# Mutations at a nanobody interface with a host attachment protein

## The target and its site

The target was a host attachment protein from Oxalobacteraceae; the sequence used may be only one domain of it.

Target sequence: MAATWIVSANASRARFFSQSNLTDPLEEFEDMVNDAARLSTSEVETDRMGPTSAGKSIHNVGGATPNKTFEPKQMPDKRAAEFFARDIAEYLLRAHREGRFQQLSLVVSPQFLGALRKFLDPSLQDAVKLELNKDYTHFSPEELRQHIQMH

The binder was a nanobody of 123 residues, numbered here sequentially along the chain rather than by an antibody scheme.

Starting nanobody sequence: QVQLQESGGGLVQPGGSLRLSCAASGDLSSLYKVGWYRQAPGHQRELVAVKYNDGKEEYTESVKGRFTISRDNARKMVYLQMNSLKPEDTAVYYCNARRADRVDDITWFKNYWGQGTQVTVSS

Modelled complex:
Amino acid sequence: MAATWIVSANASRARFFSQSNLTDPLEEFEDMVNDAARLSTSEVETDRMGPTSAGKSIHNVGGATPNKTFEPKQMPDKRAAEFFARDIAEYLLRAHREGRFQQLSLVVSPQFLGALRKFLDPSLQDAVKLELNKDYTHFSPEELRQHIQMH
Amino acid sequence: QVQLQESGGGLVQPGGSLRLSCAASGDLSSLYKVGWYRQAPGHQRELVAVKYNDGKEEYTESVKGRFTISRDNARKMVYLQMNSLKPEDTAVYYCNARRADRVDDITWFKNYWGQGTQVTVSS
């Protein structure tokens, strides 16, 4: 009997579930929250000043001109998401090496899946049984199980 | 369905070369990646080399510059050229292929493994 872990994640949150058999309930055992990405994602998408608002003391009055000059390296939401993805991948790798699971299912928002894949060790990639490109981080364990089990 | 069969293993002296072959019963062009893994007694199976369908290759550090993975889709073959062999390369070598089947937003992965071929490097 092989233990399967299910990770349901987006850039702000990662929920971890275990399941021994396909018909068993999902048992949530870990819930990681990325406070930086969660707060910044909501506020940055509505903030017209962008990620360099904290850097407005650099030189420019940000009044009429968008502050885009330094923005690629000053996008904390993207960097925070990449750090979160790395943390998730490191947690998974350690757990896999310890034998806590043999198979992995990823239910990850399309925007975050690329970041997560960047940090997955080849041994973890080999353990992935299923990828579902959906943000189901808001589902109950039973709702999540039903959507995974349909496949 | 894909079945894999390795060949080309054997006994070789340090510094020697071997070419491992992996025959596939199936279309290699549909595979997400192909690779070679090895397992020495008392150790976990480890990656040696992998080649993705976009041509990208990855090698474990201890074999970089010495081993080369290649594939011939027309002949349905995967190869591992092993040069400058060392005693620590002694292991059972496994051919691996990984298929991805995508429907809508979901992708299922399936791994295929050969039976393994022994490589022994000793004087």

No nanobody described here was made or assayed; structures and binding outcomes alike were computed.

The site combined helical residues (including R117, P122, Q125 and D126), a strand running from L130 to N133, and nearby loop residues such as V128, K129, K134 and H151. It therefore offered charged groups, small greasy patches and exposed strand backbone. In the starting model, the nanobody's CDR3 lay along the strand. Its D105, T107 and F109 formed backbone-to-backbone hydrogen bonds with the target's N133, E131 and K129. K33 in CDR1 paired with the target's D126, and framework residue L47 rested on P122.

Each mutant below was compared with the current lead, meaning the best design up to that point.

## E58Y and D101T

E58, in CDR2, only grazed the target's P122, and D101, in CDR3, had no lasting contact. The mutations replaced them with tyrosine and threonine. Judged against the starting design, the double mutant's hold on the target was predicted to be firmer, and it became the current lead. Y58 now lay against P122, while T101 remained out of contact. Elsewhere, the binder's R98 gained a salt bridge with D126. An aromatic ring probably suited the proline better than a charged carboxylate did, although the two mutations were not separated.

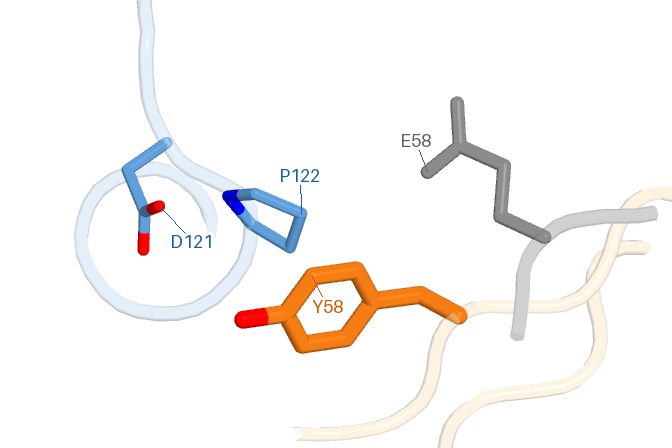
Close-up of E58Y, with the old side chain in gray, the new one in orange and target residues D121 and P122 in blue. The close-ups each come from a single predicted structure, whose polar contacts are dashed; some don't hold up in repeat predictions, and the text doesn't count them.

## D105T and N111Q

In CDR3, D105 formed a salt bridge with the target's K134 as well as its backbone bond to N133. The side chain of N111 hydrogen-bonded to the backbone of D126. The mutations were D105T and N111Q. The computed call for the pair was worse, and the current lead stood. T105 kept the backbone bond and still touched K134, and Q111 kept its bond to D126. The salt bridge was gone, however, and an uncharged threonine could not replace it, which may account for the loss.

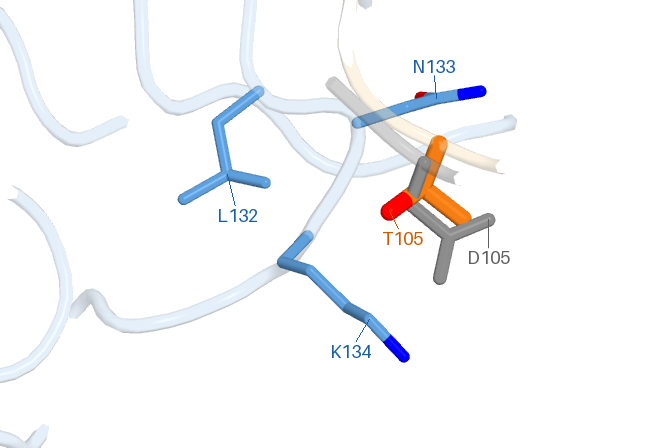
Close-up of D105T, with target residues L132, N133 and K134.

## Y58D and I106L

Y58 rested on P122, and I106, in CDR3, sat among the target's L130, L132 and H151. The mutations were Y58D and I106L. Applied to the current lead, they were predicted to disfavor binding, and neither was carried forward. L106 touched the same three residues as before, whereas D58 lost its contact with P122. The salt bridge between R98 and D126 also disappeared. The small, charged aspartate was probably a poor partner for proline.

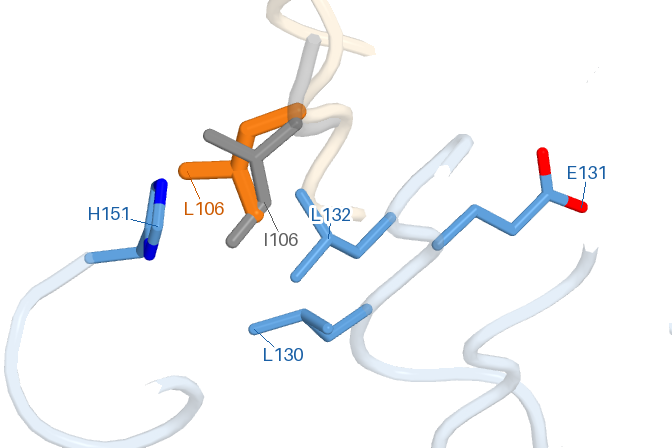
Close-up of I106L, with target residues L130, E131, L132 and H151.

## Y58I, I106T and N111Y

The same two positions were changed again, to isoleucine and threonine, together with N111, whose side chain bonded to the backbone of D126. Judged against the current lead, the triple mutant's hold was predicted to be far looser, and the lead was retained. The model gave no reliable placement for the mutant, so no new contacts could be read and the loss could not be assigned to any one mutation.

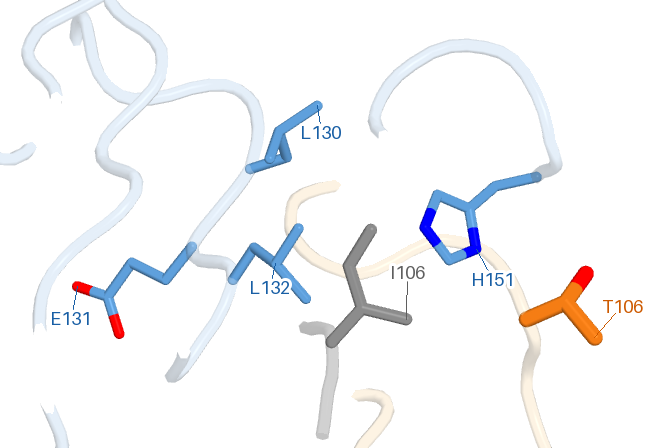
Close-up of I106T, the mutant laid onto the earlier design's pose, with target residues L130, E131, L132 and H151.

## Y58L and W108R

Y58 again covered P122, and W108, in CDR3, lay against L130 and H151. The mutations were Y58L and W108R. The computed call was worse, and the current lead was unchanged. R108 stayed against both residues and added a side-chain hydrogen bond to the backbone of H151. L58, by contrast, made no lasting contact, and hydrogen bonding between the binder's Y52 and the target's Q125 was lost. The missing aromatic contact at P122 may have outweighed the gain at position 108.

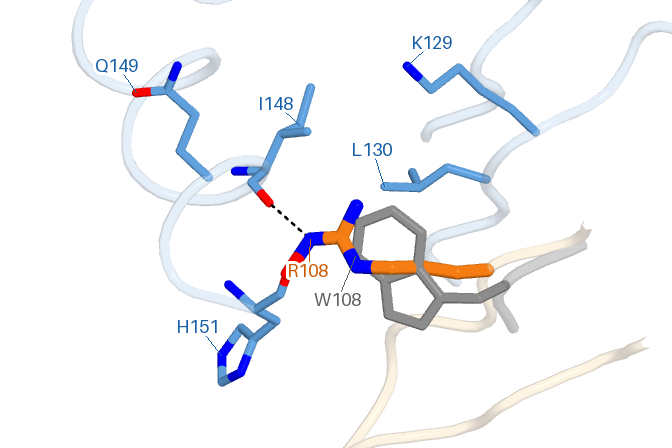
Close-up of W108R, with target residues K129, L130, I148, Q149 and H151.

## W108A and F109W

W108 covered L130 and H151. Its neighbor F109 touched V128, K129, L130 and E131, and its backbone bonded to that of K129. The mutations were W108A and F109W. Applied to the current lead, the pair was predicted to disfavor binding strongly, and it was dropped. No trustworthy pose emerged. One mutation removed a large side chain and the other enlarged its neighbor, so either could have disturbed the fit.

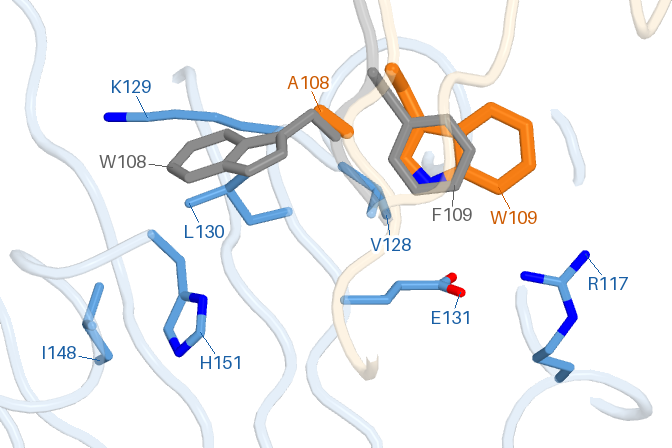
Close-up of F109W and W108A, with target residues R117, V128, K129, L130, E131, I148 and H151.

## K33N and W108I

K33, in CDR1, formed a salt bridge with the target's D126, and W108 still lay against L130 and H151. The mutations were K33N and W108I. Judged against the current lead, the double mutant's hold was predicted to be far firmer, and it became the new lead. The contacts did not explain this: N33 only brushed Q125, I108 made slight contact with K129 and H151, and the lysine salt bridge was lost. R98 shifted toward Q125, and N111 came to rest against D126.

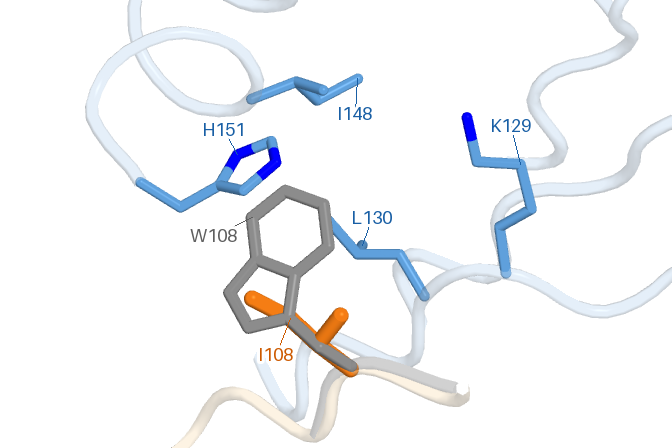
Close-up of W108I, with target residues K129, L130, I148 and H151.

## T107H and F109E

T107 and F109, both in CDR3, held the backbones of E131 and K129 through their own backbones, and the F109 ring also touched V128, K129 and E131. The mutations were T107H and F109E. The computed call was far worse, and the lead was kept. The mutant had no dependable pose. Glutamate at 109 would have placed a negative charge near the target's E131, a plausible source of repulsion.

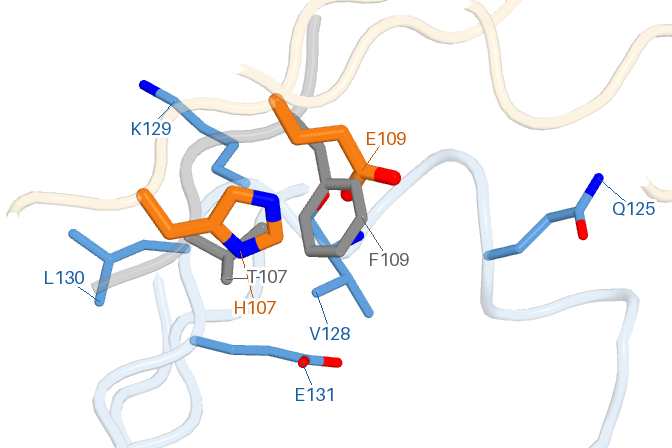
Close-up of F109E and T107H, the mutant laid onto the earlier design's pose, with target residues Q125, V128, K129, L130 and E131.

## T107Y, F109I and N111L

These mutations changed the same two strand-pairing residues and N111, which bonded to the backbone of D126 and rested against that residue. Applied to the current lead, the three together were predicted to disfavor binding strongly, and none was retained. Again the modelled placement was unreliable. Leucine cannot form the side-chain hydrogen bond that N111 made, but the effects of the three mutations could not be separated.

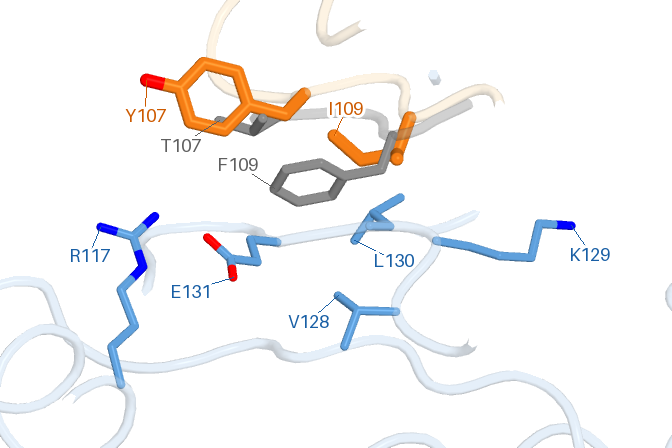
Close-up of F109I and T107Y, the mutant laid onto the earlier design's pose, with target residues R117, V128, K129, L130 and E131.

## I106L and I108R

I106 sat against L130, L132 and H151, while I108 made only slight contact with K129 and H151. The mutations were I106L and I108R. Judged against the current lead, the mutant's hold was predicted to be neither firmer nor looser, and the lead remained in place. L106 preserved all three contacts, as expected for a side chain of similar size and greasiness. R108 gained a side-chain hydrogen bond to the backbone of H151, with no apparent net benefit.

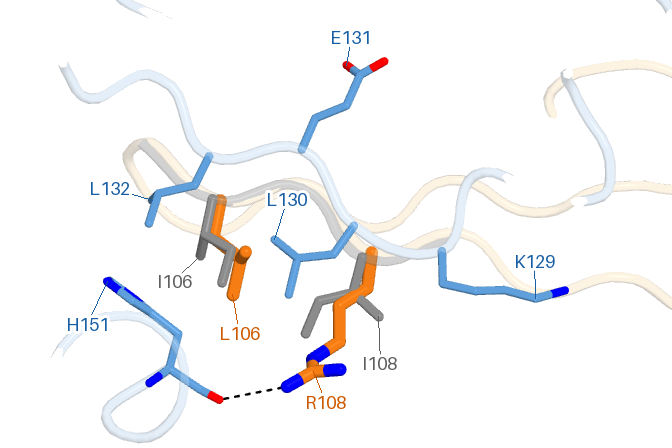
Close-up of I106L and I108R, with target residues K129, L130, E131, L132 and H151.

## D105N and T107V

D105 combined a salt bridge to K134 with a backbone bond to N133, and T107 made a backbone bond to E131. The mutations were D105N and T107V. The computed call was far worse, and the lead stood. No pose could be trusted. Asparagine is close to aspartate in size but lacks its charge, so loss of the attraction to K134 may have contributed.

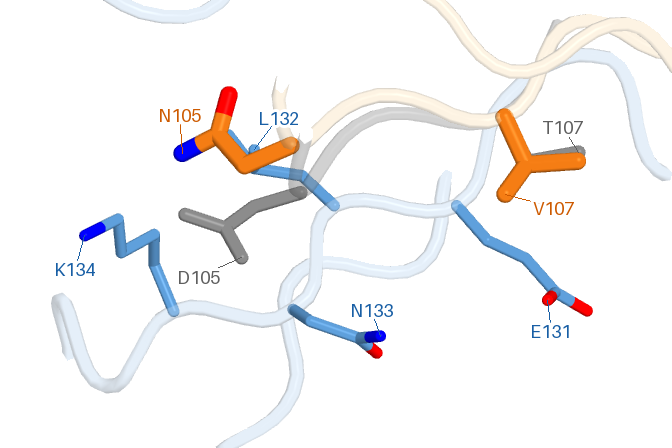
Close-up of D105N and T107V, the mutant laid onto the earlier design's pose, with target residues E131, L132, N133 and K134.

## T107Y and I108S

T107 held the strand at E131 through its backbone, and I108 lightly touched K129 and H151. The mutations were T107Y and I108S. Applied to the current lead, they were predicted to disfavor binding strongly, and the lead was unchanged. The model again failed to settle on a placement. Tyrosine is much larger than threonine and may have fitted poorly beside the strand, but the serine could not be excluded as a cause.

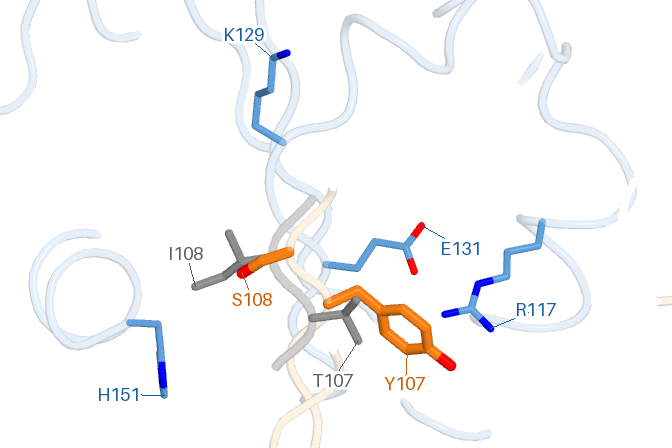
Close-up of T107Y and I108S, with target residues R117, K129, E131 and H151.

## R98I and T107I

The R98 side chain hydrogen-bonded to the backbones of Q125 and V128 and lay along Q125, while T107 kept its backbone bond to E131. The mutations were R98I and T107I. Judged against the current lead, the mutant's hold was predicted to be far looser, and it was rejected. The binder moved: I107 now paired with the backbone of the target's V33 and touched its D35, while I98 made no lasting contact. Isoleucine cannot form arginine's hydrogen bonds, which may have helped release the original pose.

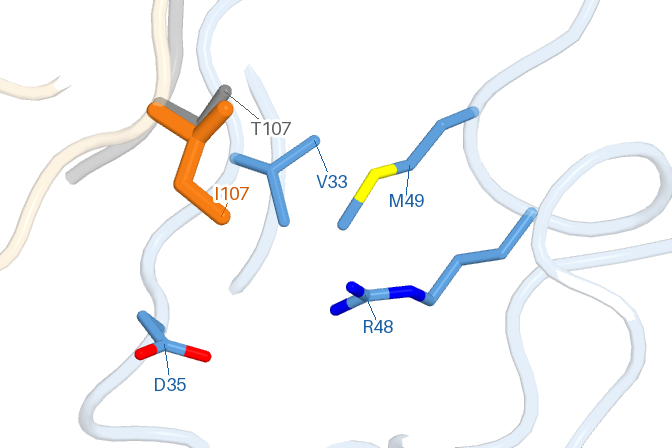
Close-up of T107I, the old binder laid onto the new pose, with target residues V33, D35, R48 and M49.

## Y52F, I106T and N111S

Y52, in CDR2, hydrogen-bonded to Q125; I106 touched L130, L132 and H151; and N111 held D126. The mutations were Y52F, I106T and N111S. The computed call was worse, and the lead was retained. F52, which lacks tyrosine's hydroxyl, only skimmed Q125, a likely part of the loss. T106 gave up L132 but gained a hydrogen bond to H151, and S111 still bonded to D126.

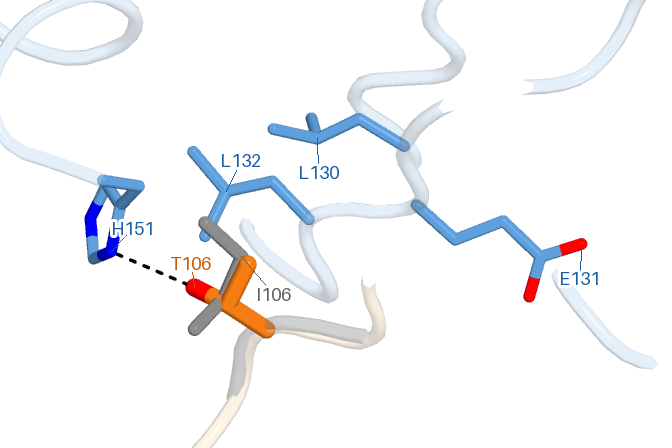
Close-up of I106T, with target residues L130, E131, L132 and H151.

## V103T, I106S and T107I

V103, in CDR3, had no lasting contact; I106 touched L130, L132 and H151; and T107 made its backbone bond to E131. The mutations were V103T, I106S and T107I. Applied to the current lead, the three together were predicted to favor binding, and all were carried forward. T103 remained out of contact, S106 kept only L132, and I107 preserved the backbone bond. These contacts did not account for the improvement.

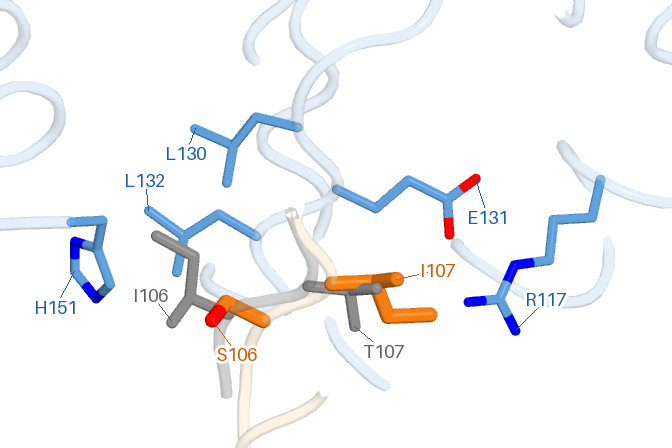
Close-up of I106S and T107I, with target residues R117, L130, E131, L132 and H151.

## The final design

This last mutant was the best overall, and its binding was predicted to be far better than that of the starting nanobody. It carried K33N, E58Y, D101T, V103T, I106S, T107I and W108I.

Final nanobody sequence: QVQLQESGGGLVQPGGSLRLSCAASGDLSSLYNVGWYRQAPGHQRELVAVKYNDGKEYYTESVKGRFTISRDNARKMVYLQMNSLKPEDTAVYYCNARRATRTDDSIIFKNYWGQGTQVTVSS

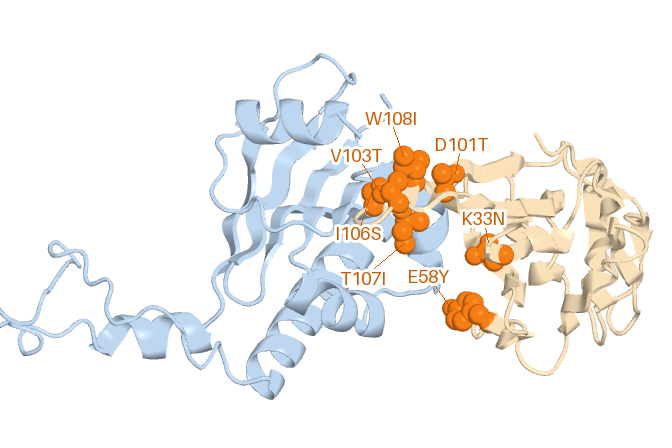
The whole final complex, with the target in pale blue, the binder in pale orange and the side chains that differ from the start as orange spheres.

## What this target wants from a binder

The predictions favored a CDR3 that pairs with the target strand through the backbones of residues 105, 107 and 109. Position 105 appeared to need aspartate, whose charge complements K134; threonine and asparagine both appeared in losing mutants. Phenylalanine was favored at 109, since tryptophan, glutamate and isoleucine each accompanied a severe loss. At 107, isoleucine was acceptable in the final setting, whereas histidine, valine and tyrosine appeared only in much weaker mutants.

Around the helix, the predictions favored an aromatic tyrosine at 58 against P122, a hydrogen-bonding tyrosine at 52 for Q125, arginine at 98 and asparagine at 111. Every replacement tried for N111 came in a losing mutant, though always with other changes. Position 33 did not need a positive charge, despite the nearby D126.

Positions 106 and 108 were more permissive. Leucine at 106 was tolerated and serine was part of the final design, while threonine appeared only in weaker mutants. At 108, isoleucine served well and arginine could match it, but alanine and serine accompanied large losses. The predictions thus advised against disturbing the strand-pairing segment, removing the charge at 105 or giving up the aromatic contact at P122. One possible flaw remained: the binder's R102 sat close to the target's R117, which carries the same charge. Because most mutations were tested in combination, these preferences remain provisional.